Biochemist: The target is Protein MRG2 isoform X1, from Pentapetalae.

Target sequence: MENSKTNSDVSENSNSNSSSNTEIENYNISVSPYTEGEKVFAYHTTCIYEAKVRQIEYKHKRWRFYLHYLGWKKSWDEWVVLDRLMKHTEENMRIKLALDEKYGNDKNARKPRASSKASNGARGRKRKNDSVIKEKSGVLPDKLVNILIPLTLKKQLVDDFEFITHLGKLVKLPRTPNVNDIFKKYFDYRLKKSGSISDSAEEIMKGLCCYFDKALPVMLLYNNEREQYQEACPNNTVPSSIYGAEHLLRLFVKLPELLIHANIEGDTLIELQTQILDFLRFLRKSQRSFFLSSYHVPEDIENNINKQLFCIAHNIT

Starting minibinder sequence: MTKKEKKIKDEYRIEKFFQGAYSFIEKGFFDLSPEEQKKLAEENNKEVDEEFEKNREEYLKRF

This is the structural model for those sequences.
């Protein structure tokens, strides 16, 4: 029984999006990617926490990990799947700290009386960074691309993943508002808020929309969404006229990796990041109107379940 | 470089970033090895810079 099952199981774990389909640690490996006692980072709700792996189980062709969150009561210990875990690396620590900084401090950042906090922000750390940066300056630190997805949108991404990959649900298409509509609403929002939109902000948003259209079929779909895509977007229909915020949000997960490689530096990179963050805050502000709270069960799955229930009913007295 | 000239060059770089992102998607960028990703990005960045310099006067006349 310990035969080829472990080798062929990889297709089951390829439910990640297609751009990540080669991340197949669980798919191609019969050995756990984490070990008992290993310190890891783990998503819990919308944040990342340090945890220790207590137990490891391979069951139903999936790795599961029993985690203890460092500094938490044992009553919070829980079984999680591989997709919740990240290696304890410096890069992942930076991601965690970025989330913690926003999440922990966001409550007070909206209304900074905080000009004193901004000057306090210039204290020790900025002085040290300022000296170091001035010596190497104009240089460094090299291209930290920091797109902070707001915490409630990160929760949306986690829920989206669970709905699609674990619960077998789909976003019902076409979405209203669609991606085009969302950008139009964003421009209206910016005009009301600021009276005008800069040419650079407009070009960035047009670029994101065009990028979304190209990215969707290649890297923004989970495998079980591809049949739906072919039916919803026949004859090169533009994805931004069919898909909505659920799929648009996925774009921002991969965007930092592209920006690191771009020849965009200094103030220009800061401006780009600022405009993207403003758009993400707009998505958060309108999150309830743009995002479905629940996804659709496909008819073929529902029909199969009903057939099974019918058979069950006829086989019991 | 004047403040206006820098703004024009920055807008050009942003525009070309998104055009380069299209090319990366068509070439399966995220399925490539890290070395292949770096090479593809360097090629795109070189083309962007070369095209800006080739048309420098035209782009700077936008102001």
């Amino acid at each position: 029984m310990e035969n080829s099952k472990t080798n062929s199981d990889v297709s089951e774990n390829s439910n990640s999006n297609s751009s990540s389909n080669t991340e197949i640690e669980n798919y191609n490996i019969s050995v756990s990617p984490y070990t008992e006692g290993e310190k890891v980072f783990a998503y819990h709700t919308t944040c990342i926490y340090e945890a220790k792996v207590r137990q490891i189980e391979y069951k139903h062709k999936r790795w599961r990990f029993y985690l203890h969150y460092l500094g938490w009561k044992k009553s919070w210990d829980e079984w999680v799947v591989l997709d919740r875990l990240m290696k304890h690396t410096e890069e992942n620590m930076r991601i965690k700290l970025a989330l913690d900084e926003k999440y922990g401090n966001d409550k007070n950042a909206r209304k900074p009386r905080a000009s004193s906090k901004a000057s306090n922000g210039a204290r020790g750390r900025k002085r040290k960074n300022d000296s170091v940066i001035k010596e190497k300056s104009g240089v460094l630190p090299d291209k930290l691309v920091n797109i902070l997805i707001p915490l409630t949108l990160k929760k949306q991404l986690v829920d989206d993943f669970e709905f699609i990959t674990h619960l077998g649900k789909l976003v019902k298409l076409p979405r209203t508002p669609n991606v085009n509509d969302i950008f139009k609403k964003y421009f209206d929002y910016r005009l009301k808020k600021s009276g005008s939109i800069s040419d650079s902000a407009e070009e960035i948003m047009k670029g994101l929309c065009c990028y979304f259209d190209k990215a969707l079929p290649v890297m923004l779909l989970y495998n079980n969404e591809r049949e739906q895509y072919q039916e919803a977007c026949p004859n090169n229909t533009v994805p931004s006229s069919i898909y909505g915020a659920e799929h648009l949000l996925r774009l921002f997960v991969k965007l930092p990796e592209l920006l690191i490689h771009a020849n965009i530096e200094g103030d220009t990179l800061i401006e780009l990041q600022t405009q993207i963050l403003d758009f993400l805050r707009f998505l958060r502000k309108s999150q309830r109107s743009f995002f479905l709270s629940s996804y659709h069960v496909p008819e073929d799955i529902e029909n199969n379940i009903n057939k099974q229930l019918f058979c069950i009913a006829h086989n019991i007295t | 470089m004047t403040k206006k000239e820098k703004k024009i060059k920055d807008e050009y770089r942003i525009e070309k970033f998104f055009q380069g992102a299209y090319s990366f998607i068509e070439k399966g960028f995220f399925d490539l090895s890290p070395e292949e990703q770096k090479k593809l990005a360097e090629e795109n960045n070189k083309e962007v810079d070369e095209e800006f310099e080739k048309n420098r006067e035209e782009y700077l006349k936008r102001f």

Structural biologist: Every structure and effect on binding here is computed, presumably a reasonable guess by a prediction model, and none is measured.

Biochemist: What does the first step, F17W/F18S in the binder's first helix, do?

Structural biologist: It is predicted to bind worse, so the starting design remains the baseline, the best design so far. One aromatic side chain grows and its neighbor becomes small and polar. Neither design can be placed reliably on the target, so contacts don't explain the result.

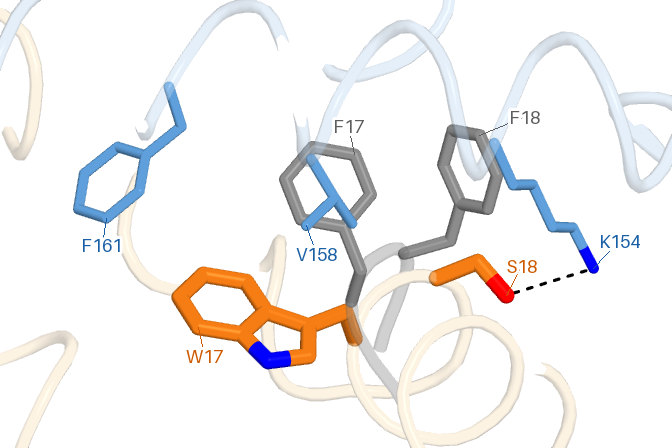
F17W/F18S is shown near target Lys154, Val158 and Phe161, with old side chains gray, new ones orange and target residues blue. Dashes in these pictures mark polar contacts in a single prediction; only those that persist from model to model count as bonds in the text.

Biochemist: And F18M on its own?

Structural biologist: Predicted affinity falls, and the binder keeps Phe18. Methionine is still hydrophobic, but offers a flexible chain in place of a flat ring. Shape may matter, though both placements are too uncertain to tell.

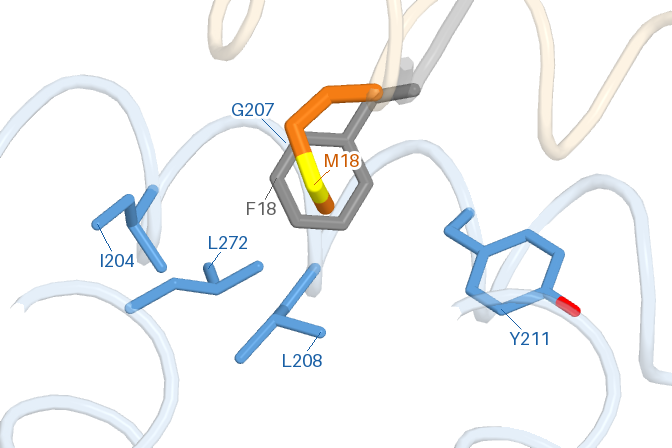
F18M is shown with target Ile204, Gly207, Leu208, Tyr211 and Leu272.

Biochemist: What about D10M, earlier in that helix?

Structural biologist: It is predicted to bind far better and becomes the baseline. The binder now has a well-defined position, with its Met10 against target Thr268 and Glu271. An aspartate there would probably be repelled by Glu271, whereas neutral methionine can lie along the carbon portions of both side chains.

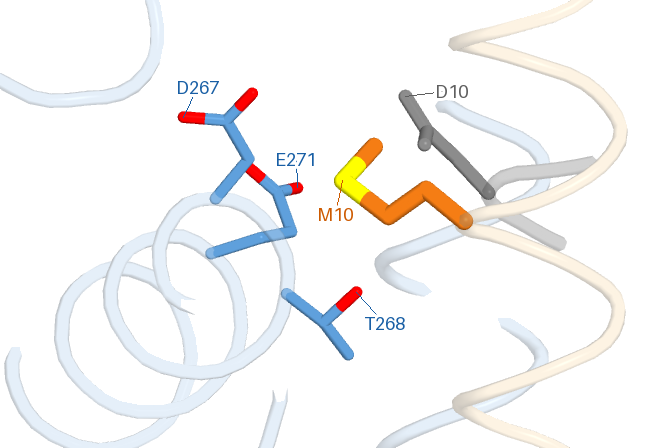
D10M is shown with target Asp267, Thr268 and Glu271.

Biochemist: How does F24L, toward the helix's far end, fare?

Structural biologist: The predicted effect is positive, so it is carried forward. Both side chains contact target Leu258, but the binder shifts. Its Met10 and Arg13 reach target Asp267, the latter through a salt bridge, and its Glu11 meets target Asp199, while some contacts with target Glu203, Glu257 and His261 go. The smaller leucine may let the helix seat differently.

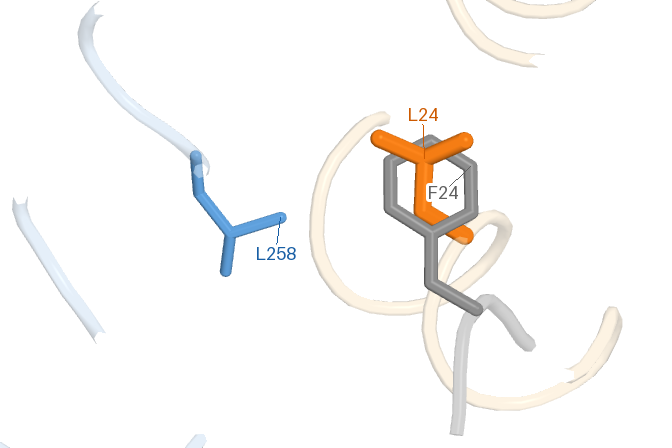
F24L is shown beside target Leu258.

Biochemist: What happens with F18I?

Structural biologist: Predicted affinity falls sharply, and the replacement is dropped. In the baseline, binder Phe18 nestles among target Ile204, Gly207, Leu208, Tyr211 and Leu272; with isoleucine, the whole binder's placement becomes uncertain. Glycine's lack of a side chain likely leaves a hollow that a ring fills better than a shorter, branched group does.

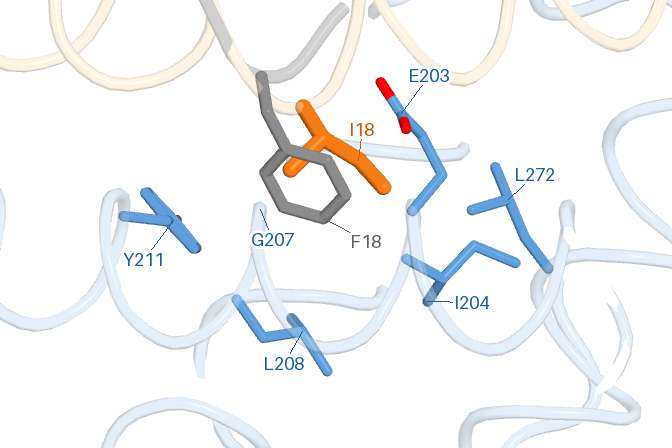
F18I is shown with target Ile204, Gly207, Leu208, Tyr211 and Leu272.

Biochemist: And E15F, a turn back along the helix?

Structural biologist: It is computed to be favorable and joins the baseline. Binder Glu15 sits near target Glu203, pairing two negative charges, while Phe15 only grazes that residue. The binder shifts, gaining a hydrogen bond from its Gln37 to target Glu257 and losing one from its Asp49 to target Asn263. Relief of repulsion seems a likelier cause than new packing.

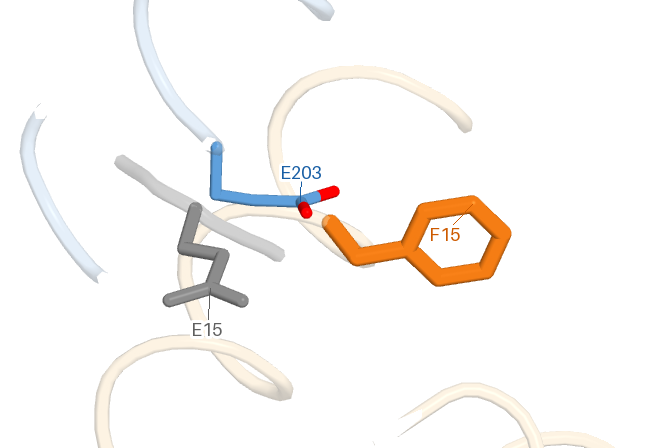
E15F is shown beside target Glu203.

Biochemist: What does R13Q do in the same helix?

Structural biologist: Predicted affinity is about level, so Arg13 stays. The arginine forms salt bridges with target Glu265 and Asp267 and a hydrogen bond with Thr268. Glutamine gives up the bridges but hydrogen-bonds to Glu265 and Thr268, and binder Lys9 picks up a salt bridge to Glu265, which may compensate.

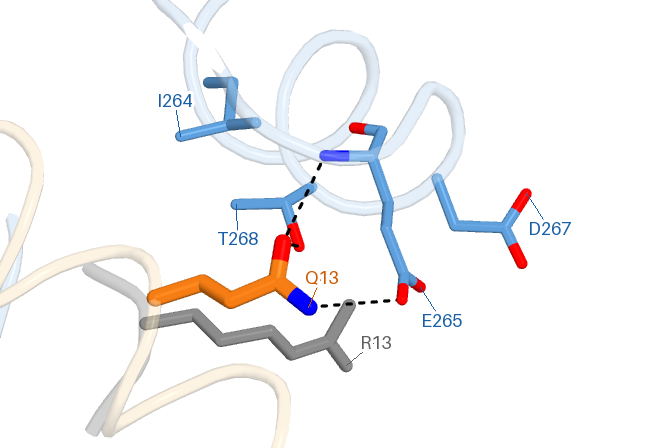
R13Q is shown with target Ile264, Glu265, Asp267 and Thr268.

Biochemist: How about F29N, in the loop between the binder's helices?

Structural biologist: It is predicted to bind much worse and is set aside. Binder Phe29 rests against target Glu257, Leu258 and His261, while asparagine finds no lasting partner. The binder moves, its Leu24 leaves target Leu258, and its Arg13 loses bonds to target Asp267 and Thr268. New contacts elsewhere apparently cannot replace the ring's broad nonpolar surface.

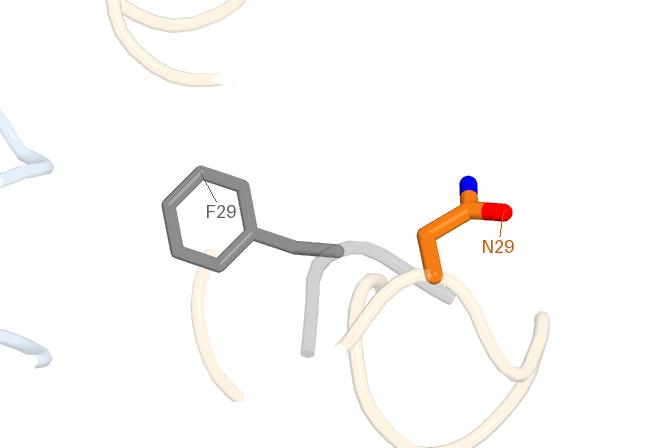
F29N is shown with no target residue near enough to draw.

Biochemist: And F29V/P34A, in the loop and at the start of the second helix?

Structural biologist: The predicted effect is strongly negative, leaving the baseline unchanged. Binder Val29 merely brushes target His261, and position 34 has no steady contact either way. The binder shifts, and its Phe30 loses target Lys254. Valine may be too short to stand in for the ring, but removing proline could also alter the backbone, and this step doesn't separate the two.

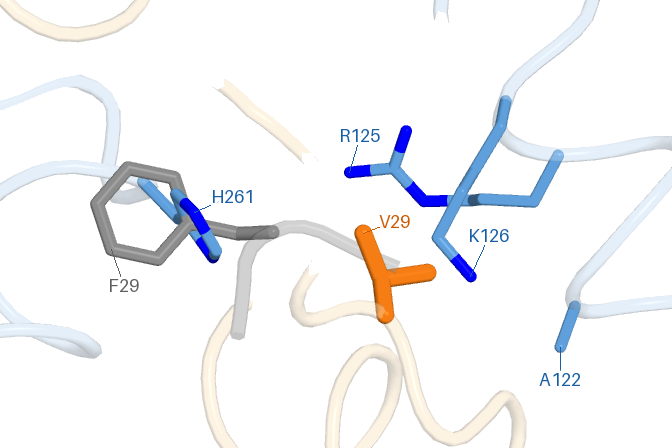
F29V is shown with target Ala122, Arg125, Lys126 and His261.

Biochemist: What comes of E11H, in the first helix?

Structural biologist: It is computed to be roughly neutral and isn't kept. Binder Glu11 touches target Asp199 and Ser200, despite sharing the aspartate's charge. Histidine instead hydrogen-bonds to target Glu203. Other contacts disappear, including binder Phe18 with target Tyr211, perhaps cancelling any benefit.

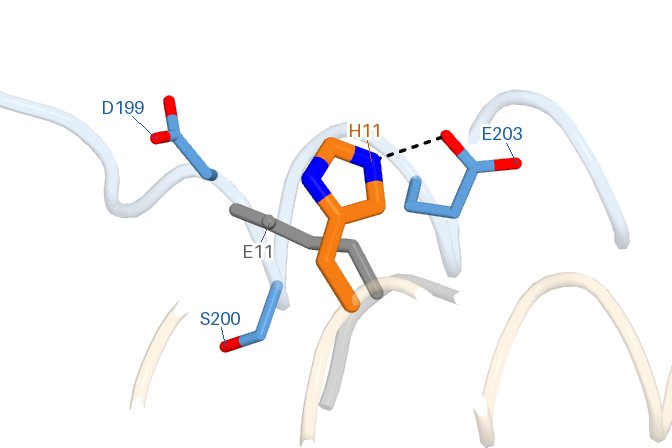
E11H is shown with target Asp199, Ser200 and Glu203.

Biochemist: What about F30L, in the loop?

Structural biologist: It is computed to be highly unfavorable, so the binder retains Phe30. That ring spans target Met219, Lys254, Glu257 and Leu258, while leucine reaches only the last two. Binder Arg13 also loses its bonds to target Asp267 and Thr268. Being hydrophobic seems insufficient here without the ring's reach.

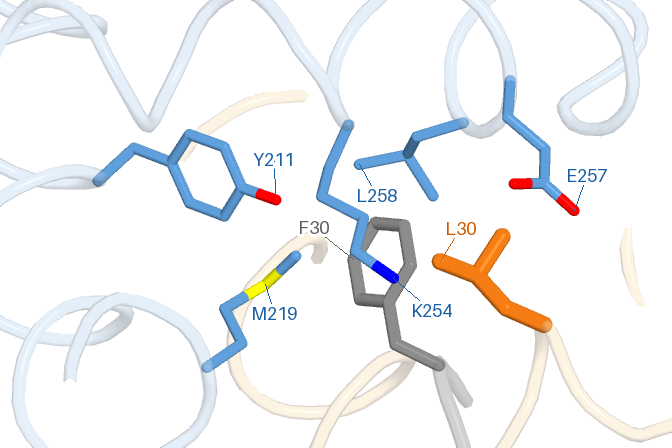
F30L is shown with target Tyr211, Met219, Lys254, Glu257 and Leu258.

Biochemist: And K38S, in the second helix?

Structural biologist: Predicted affinity hardly moves, and the baseline stands. Binder Lys38 lies against target His261, which the shorter serine scarcely reaches. That contact probably contributes little.

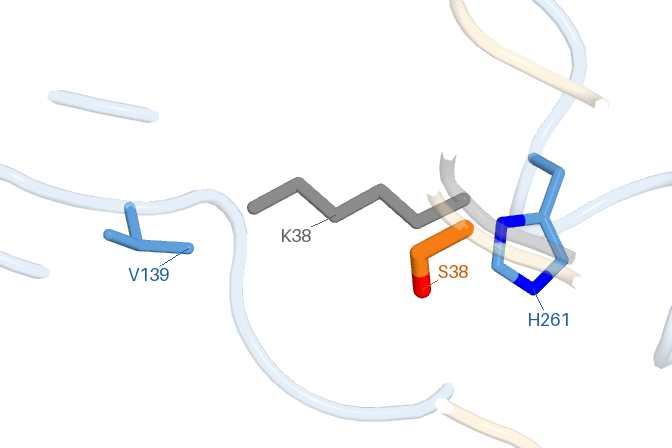
K38S is shown with target Val139 and His261.

Biochemist: How does K7H, early in the first helix, compare?

Structural biologist: It is predicted to bind about equally well, so Lys7 remains. The lysine touches target Asp199, whereas histidine makes no consistent contact. Binder Met10 and Ala21 gain contacts with target Ser200 and Leu258, respectively, possibly offsetting the loss.

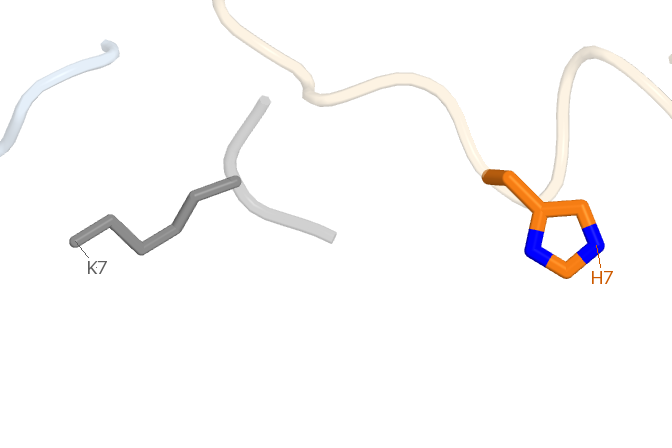
K7H is shown with no target residue within drawing distance.

Biochemist: What does R13W do?

Structural biologist: The predicted effect is neutral, and it isn't adopted. Tryptophan leans on target Thr268 without arginine's salt bridges or hydrogen bond. Together with the glutamine result, this suggests those bridges add little net benefit, as is common for charges that water can solvate well.

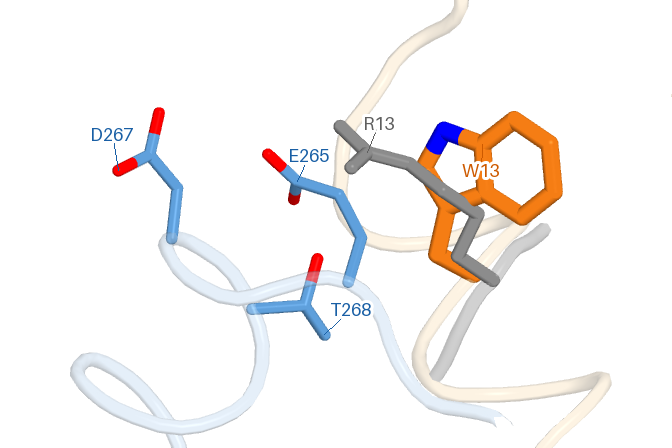
R13W is shown with target Glu265, Asp267 and Thr268.

Biochemist: And S33N, in the loop?

Structural biologist: Predicted affinity is essentially unchanged, so the binder keeps Ser33. Neither small polar side chain engages the target steadily. The binder shifts and its Glu11 meets target Glu203, with no evident consequence.

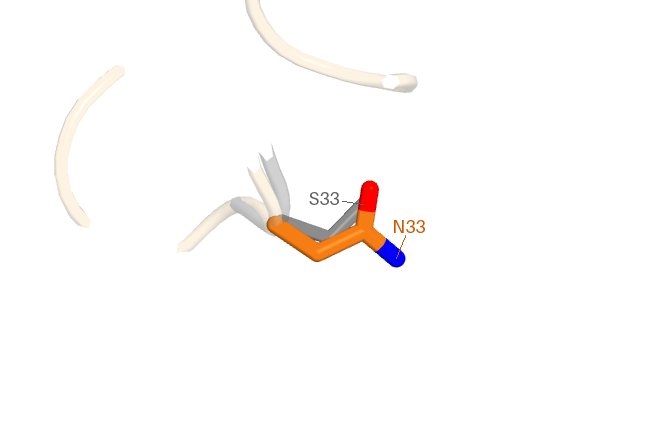
S33N is shown with no target residue close enough to include.

Biochemist: What about F15L/E36I, one replacement in each helix?

Structural biologist: The pair is predicted to bind far worse and is discarded. In the baseline, binder Phe15 only skims target Glu203 and binder Glu36 has no regular partner, yet the variant cannot be positioned with confidence. Those sparse contacts don't explain so large a loss, and neither replacement can be blamed alone.

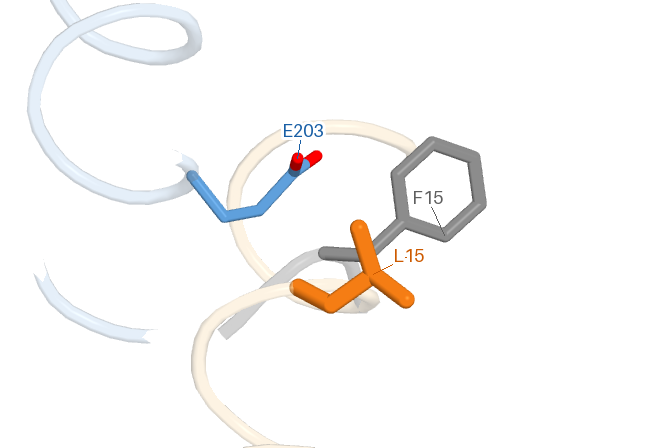
F15L is shown beside target Glu203.

Biochemist: How does E11L/Y22Q, both in the first helix, fare?

Structural biologist: Predicted affinity rises, and both enter the baseline. Binder Leu11 keeps contact with target Asp199 and Ser200, adds Glu203, and removes a negative charge from that acidic patch. Binder Gln22 still touches target Tyr211 and Lys214, but lacks tyrosine's contact with Cys210 and its hydrogen bond to the Gly207 backbone. Elsewhere, binder Glu26 gains a salt bridge to target Lys214, while binder Arg13 loses one to target Asp267. Reduced repulsion is plausible, but the credit belongs to the pair, and removing the same charge with histidine brings no predicted gain.

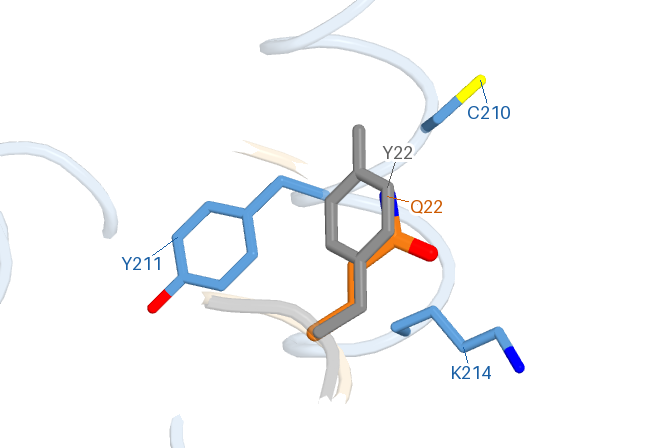
Y22Q is shown with target Cys210, Tyr211 and Lys214.

Biochemist: Which design comes out best overall?

Structural biologist: The one carrying D10M/E11L/E15F/Y22Q/F24L. It is predicted to bind far better than the start, with a confidently modelled interface.

Its sequence: MTKKEKKIKMLYRIFKFFQGAQSLIEKGFFDLSPEEQKKLAEENNKEVDEEFEKNREEYLKRF

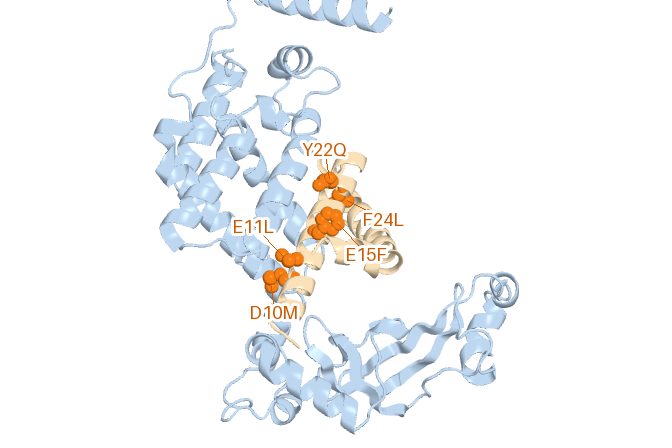
The whole final complex is shown with the target pale blue, the binder pale orange and side chains that differ from the start as orange spheres.

Biochemist: So what does this target want from a binder?

Structural biologist: The predictions favor phenylalanine at binder positions 18, 29 and 30. Phe18 fills the hollow around target Gly207 and Tyr211, Phe29 covers target Leu258 and His261, and Phe30 stretches from target Met219 to Leu258. Binder Ile14, Phe17 and Ile25 extend this nonpolar face, although none is varied alone. Around it, binder Lys7, Glu26 and Arg62 form modelled salt bridges with target Asp199, Lys214 and Glu203, respectively.

Binder positions 10, 11 and 15 lie near acidic target residues, and the predictions favor uncharged, hydrophobic side chains there: methionine at 10, phenylalanine at 15, and leucine at 11 when accompanied by glutamine at 22. They also prefer leucine to phenylalanine at 24, while positions 7, 13, 33 and 38 tolerate the replacements tried. They argue against putting negative charge beside the target's acidic patches, and against trading the rings at 18, 29 and 30 for smaller side chains, even hydrophobic ones.